Scientist: How does a binder grip a site made largely of loops, where a tryptophan and stretches of backbone lie among charged side chains? The target is a Bacteroidota thioredoxin and the binder is a nanobody, numbered sequentially rather than by an antibody scheme.

Target sequence: METFDDIIKGDKPVLVDFFATWCGPCKVLSPTVEALGKELAGQVRVLKIDVDKNEALARQLRIQSVPTLIIFKKGEIVWRSSGVMDYGSLLQKVQSYID

Starting nanobody: QVQLVESGGALVQPGGSLRLSCAASGFTSGKYAWRWYRQAPGKEREWVAGIDWDGSDTSYEDSVEGRFTISRDDARNTVYLQMNSLKPEDTAVYYCTKAELVLSMFRFDDYWGQGTQVTVSS

Colleague: The structures and binding outcomes here all come from computational prediction, and none is measured. In the starting model, all three binder CDRs meet target W22, while CDR3 also hydrogen-bonds to the backbone of target Q64, V66 and V84. Each design is built on and compared with the best so far, which we call the reference.

Scientist: In binder CDR2, D52 rests on target W22 and hydrogen-bonds to the G24 backbone. In CDR3, L101 touches target P25. What's the likely effect of D52V+L101V?

Colleague: A large predicted loss in binding. No reliable arrangement of the complex emerges, so there are no contacts to interpret, and neither substitution can be singled out.

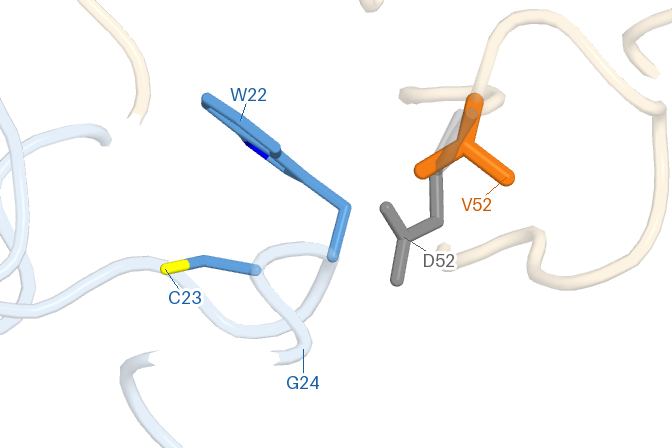
Binder D52V beside target W22, C23 and G24, with the old side chain gray, the new one orange and target residues blue. Each close-up shows one of several predicted models, with close polar atoms joined by dashes; a bond that most other predictions lack is treated as absent in the text.

Scientist: CDR3's F106 lies against target W22, C23 and P25, with a backbone hydrogen bond to V66. What does F106R do to affinity?

Colleague: Lowers it, in the prediction. Arginine keeps the backbone bond and touches W22 and P25, but loses C23. A flat, neutral ring probably suits this largely nonpolar patch better than a flexible, charged chain.

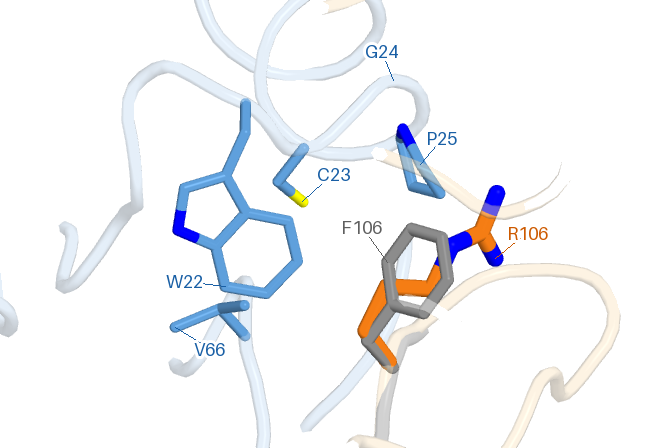
Binder F106R among target W22, C23, P25 and V66.

Scientist: Also in CDR3, M105 touches target S65, S82 and G83, while F108 contacts target W22 and Q64 through V66, bonding to the Q64 backbone. Characterise the outcome of M105W+F108S.

Colleague: Severely impaired binding is predicted. The nanobody cannot be placed with confidence, leaving it unclear whether the added bulk, the lost ring or both are responsible.

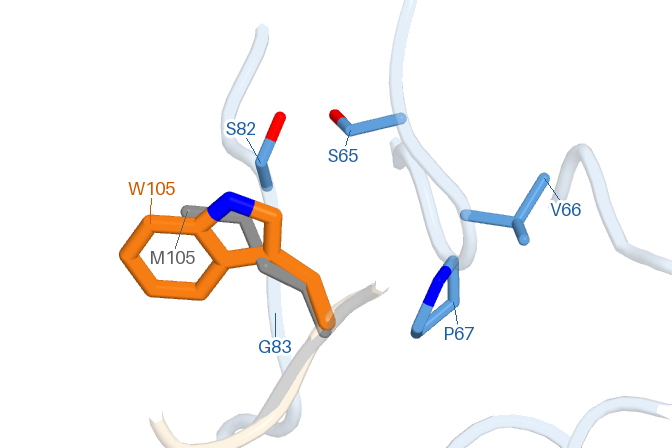
Binder M105W near target S65, S82 and G83.

Scientist: R35 in CDR1 leans on target W22. What's the likely effect of R35A+L101V, which also shortens the leucine at target P25?

Colleague: Computed binding falls sharply, with no dependable bound structure. L101V is now common to two poor designs, but neither isolates it.

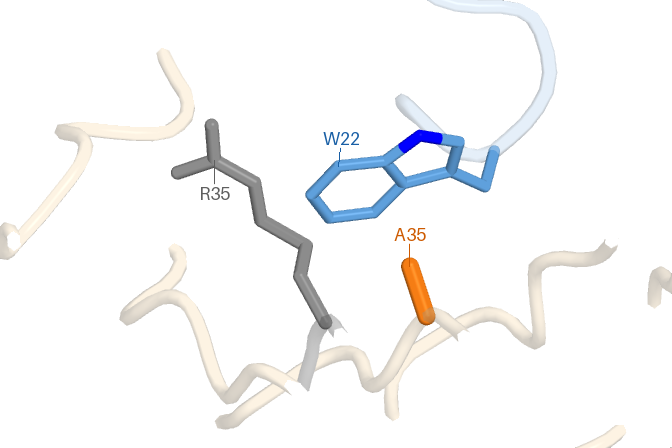
Binder R35A beside target W22.

Scientist: What does M105L alone do to affinity, where methionine meets target S65, S82 and G83?

Colleague: Nothing meaningful; predicted affinity holds steady, and the reference stays. Leucine reaches the same three residues, suggesting that the sulfur is dispensable.

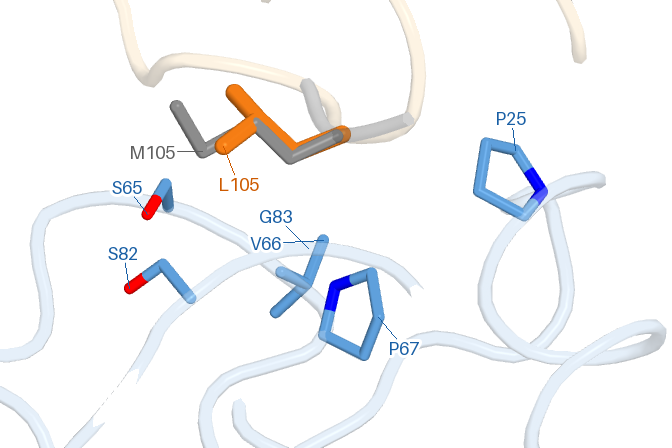
Binder M105L near target S65, S82 and G83.

Scientist: S59 in CDR2 hydrogen-bonds to target T21. Characterise the outcome of S59M.

Colleague: Modelled binding is impaired. Methionine rests on target T21 and W22 without that bond. Binder D52 also loses its bond to target G24, and binder D57 its contact with W22, though the contacts point to no single cause.

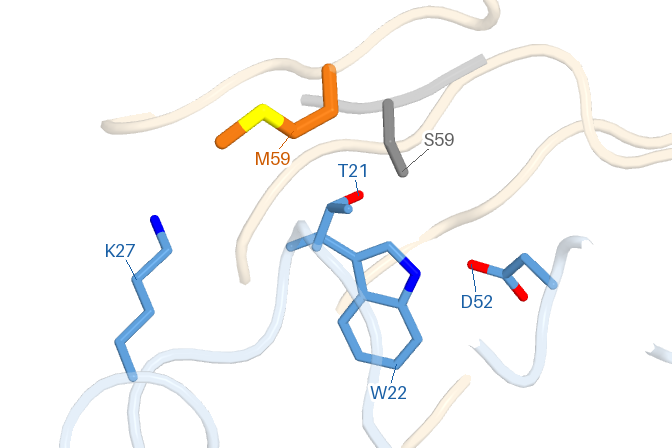
Binder S59M with target T21, W22 and K27.

Scientist: Back at the ring against target W22, C23 and P25, what's the likely effect of binder F106Y?

Colleague: A predicted gain in binding, making this the reference. Tyrosine preserves those contacts and the backbone bond to target V66, consistent with a preference for an aromatic ring. Its hydroxyl has no evident partner, so the gain itself is not clearly explained. Binder E44 loses its salt bridge to target R59, which therefore seems expendable.

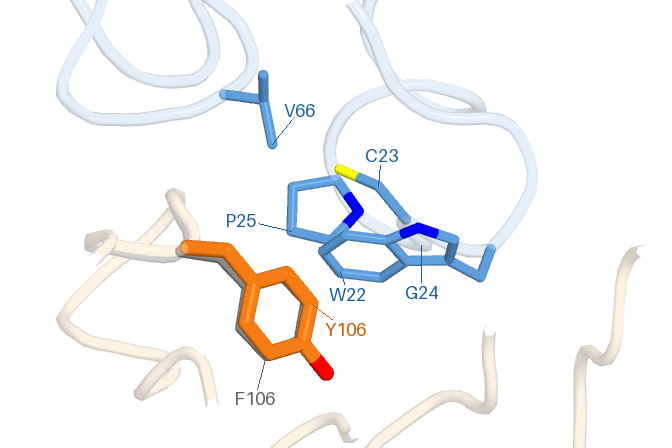
Binder F106Y among target W22, C23, P25 and V66.

Scientist: Binder M105 now touches target S65 and S82. What does M105Y do to affinity?

Colleague: Expected affinity stays about level, so methionine remains. Tyrosine adds target G83, while binder L101 leaves target P25 and binder S104 loses one bond to target V84. These changes may offset each other.

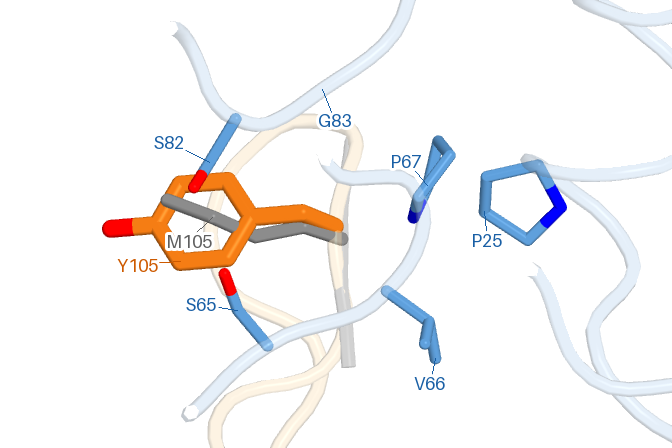
Binder M105Y near target P25, S65, S82 and G83.

Scientist: Binder D52 now only grazes target W22 and G24. CDR3's S104 sits on target V84, bonding twice to its backbone. Characterise the outcome of D52T+S104D.

Colleague: Impaired binding, by prediction. Threonine contacts W22, and aspartate contacts target G83 and V84 with just one hydrogen bond. Binder R45 also comes near the like-charged target R59. Stripping water from the new carboxylate could be costly, but the two substitutions cannot be separated.

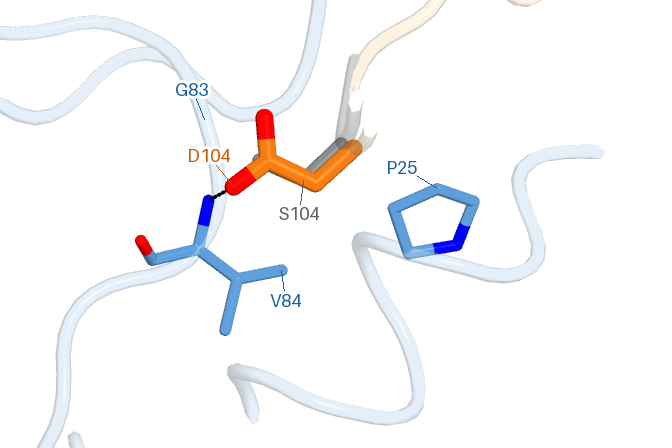
Binder S104D beside target P25, G83 and V84.

Scientist: Binder S59 touches and hydrogen-bonds to target T21, while CDR3's L103 has no lasting target contact. What's the likely effect of S59K+L103G?

Colleague: A gain in computed binding, and both enter the reference. Lysine lies along target T21 and W22, despite the nearby positive charge of target K27, and glycine finds no regular partner. Methionine at 59 makes similar contacts and fares worse, so these alone do not explain the gain. Glycine might let CDR3 bend more comfortably, but neither substitution can claim the credit.

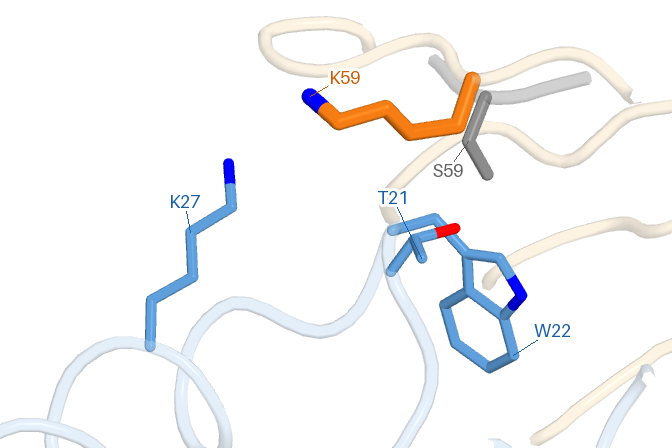
Binder S59K with target T21, W22 and K27.

Scientist: Binder M105 meets target S65 and S82, and binder Y106 covers target W22, C23 and P25. What does M105G+Y106F do to affinity?

Colleague: It is predicted to lower it. Phenylalanine keeps the ring contacts, but glycine merely brushes target P25, V66 and P67, and binder L101 loses P25. Undoing the favorable tyrosine probably contributes, so glycine's own cost is uncertain.

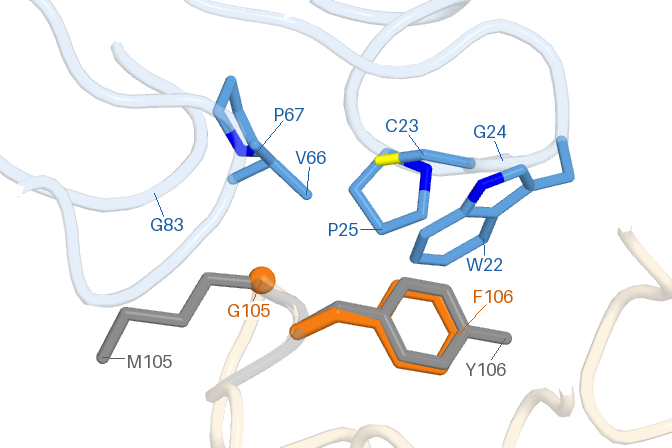
Binder M105G+Y106F near target W22, C23, P25, V66 and P67.

Scientist: Binder F108 spans target W22, V51, Q64, S65 and V66. Characterise the outcome of F108S alone.

Colleague: Binding is impaired in the model. The backbone bond to Q64 survives, but the packing against all five residues disappears, as does a salt bridge from binder R35 to target D52. Serine seems too small and polar to fill this space.

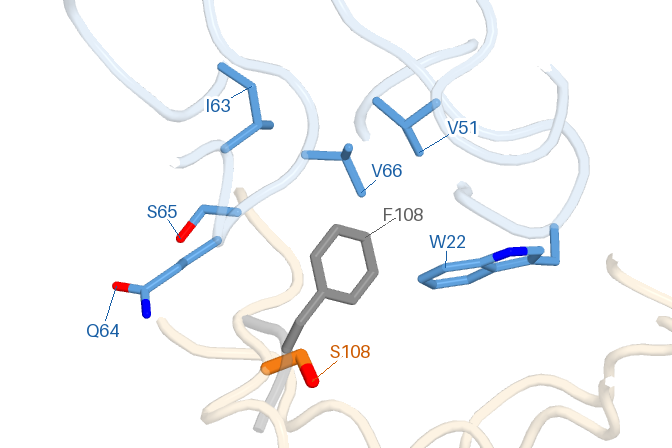
Binder F108S among target W22, V51, Q64, S65 and V66.

Scientist: D57 in CDR2 forms a salt bridge with target K27. What's the likely effect of D57I?

Colleague: Stronger predicted binding, and this design becomes the reference. Isoleucine gives up the charge pair and nestles against target W22 and K27. An exposed salt bridge often earns little because water competes for both partners, so covering the indole and lysine's hydrocarbon stem may be worth more.

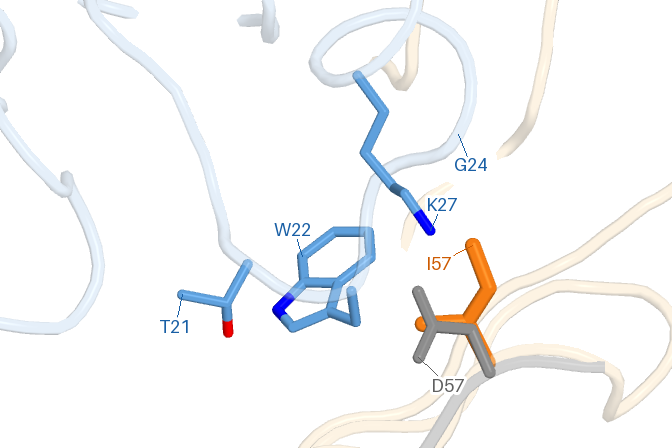
Binder D57I beside target W22 and K27.

Scientist: CDR3's R107 only skims target Q64 and S65. What does R107Q do to affinity?

Colleague: Computed affinity holds steady, and arginine stays. Glutamine makes the same glancing contacts, suggesting that the charge here contributes little.

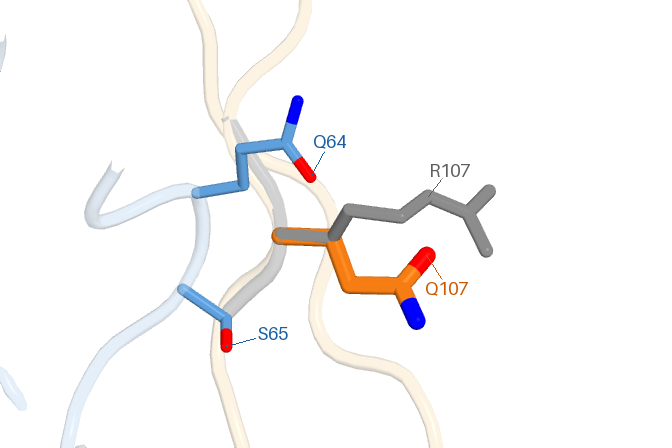
Binder R107Q near target Q64 and S65.

Scientist: Binder R35 touches target W22 and pairs with target D52. Characterise the outcome of R35W.

Colleague: Greatly impaired binding is expected. Tryptophan still meets W22, but the salt bridge goes. In the binder framework, Y37 loses its hydrogen bond to target D52, while W47 gains one there and loses target K53. Unlike the pair at position 57, this one may belong to a sheltered polar network, which a bulky neutral ring would disrupt.

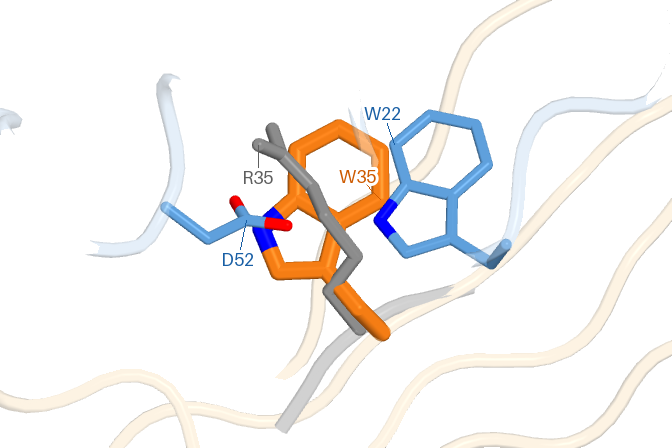
Binder R35W with target W22 and D52.

Scientist: Binder S104 contacts target V84, now with a single bond to its backbone. What's the likely effect of S104T?

Colleague: No real change in predicted binding, so serine is kept. Threonine retains both interactions, presumably because it also offers a hydroxyl and its extra methyl fits.

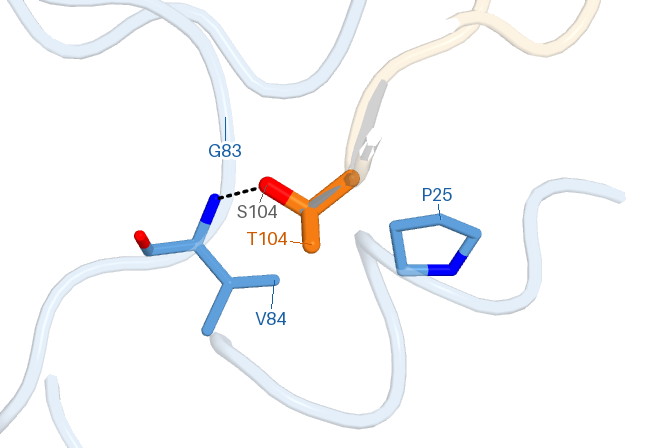
Binder S104T beside target G83 and V84.

Scientist: What does binder F108L do to affinity, given that ring's contacts with target W22, V51 and Q64 through V66?

Colleague: Modelled affinity is about the same, and the reference stands. Leucine misses V51 but keeps the rest, including the backbone bond. Set beside serine, it suggests that nonpolar bulk matters more here than aromaticity.

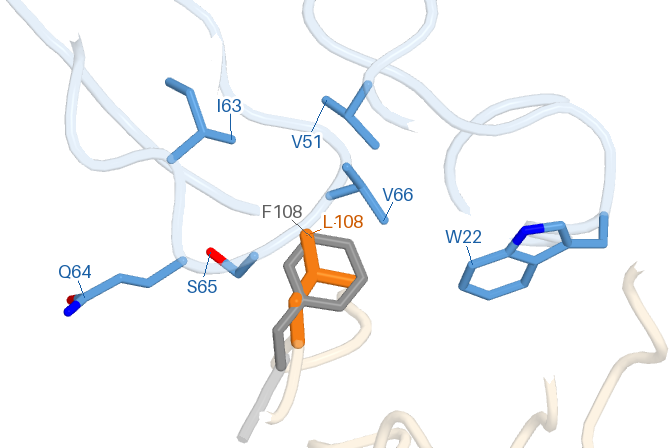
Binder F108L among target W22, V51, Q64, S65 and V66.

Scientist: G50 and I51 in CDR2 hardly reach target W22. Characterise the outcome of G50D+I51L.

Colleague: Predicted binding is much weaker. Aspartate touches and hydrogen-bonds to W22 but lands near target D52, while leucine has no consistent contact. Charge repulsion or crowding is plausible, although leucine's share is unknown.

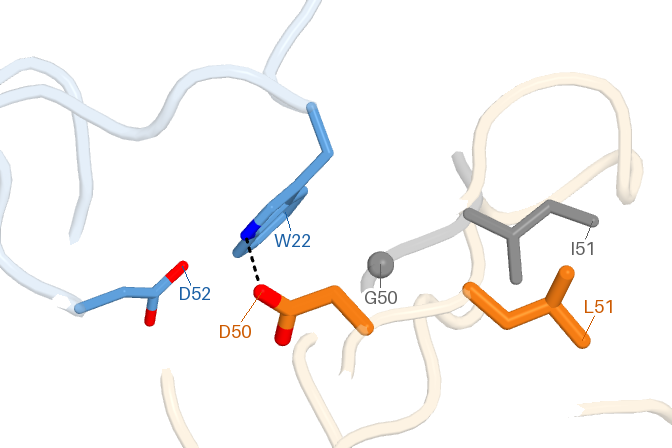
Binder G50D+I51L near target W22 and D52.

Scientist: Binder I57 rests on target W22 and K27, and binder Y106 on target W22, C23 and P25. What's the likely effect of I57D+Y106F?

Colleague: A large loss in computed binding. Aspartate regains the K27 salt bridge at the expense of the packing, while phenylalanine keeps tyrosine's contacts. Each reverses an individually favorable substitution, so both probably contribute.

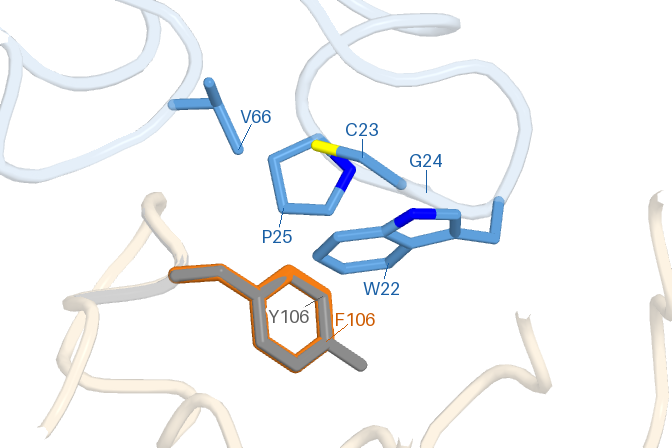
Binder Y106F among target W22, C23, P25 and V66.

Scientist: Which design is best overall?

Colleague: The one carrying D57I+S59K+L103G+F106Y. It is predicted to bind far better than the start, with a confidently modelled interface.

Its sequence: QVQLVESGGALVQPGGSLRLSCAASGFTSGKYAWRWYRQAPGKEREWVAGIDWDGSITKYEDSVEGRFTISRDDARNTVYLQMNSLKPEDTAVYYCTKAELVGSMYRFDDYWGQGTQVTVSS

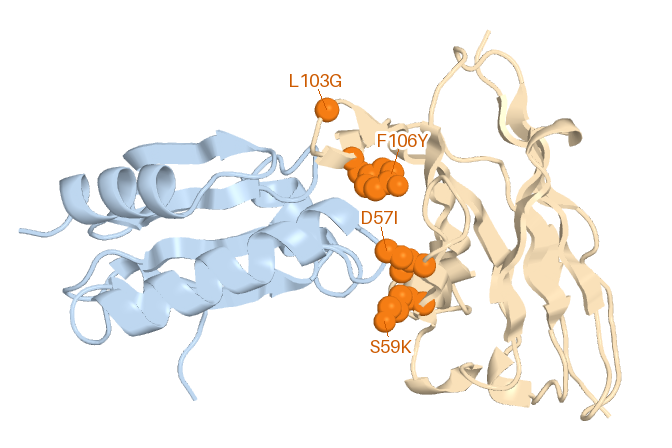
The whole final complex, with the target pale blue, the binder pale orange and side chains that differ from the start as orange spheres.

Scientist: So what does this target want from a binder?

Colleague: The predictions favor enclosing target W22 in nonpolar surface while CDR3 hydrogen-bonds to the backbone of target Q64, V66 and V84. On the binder, that means an aromatic ring at 106, preferably tyrosine, a sizeable hydrophobic residue such as phenylalanine or leucine at 108, and isoleucine over aspartate at 57. They also favor R35 facing target D52, and accept serine or threonine at 104. Binder K59 and G103 are supported only as a pair. There is more freedom at 105, which takes methionine, leucine or tyrosine, and at 107, which takes arginine or glutamine.

The predictions argue against arginine at 106, serine at 108, methionine at 59 and tryptophan at 35. Aspartate at 50 or 104, glycine at 105 and valine at 101 also deserve caution, though that evidence comes only from paired substitutions.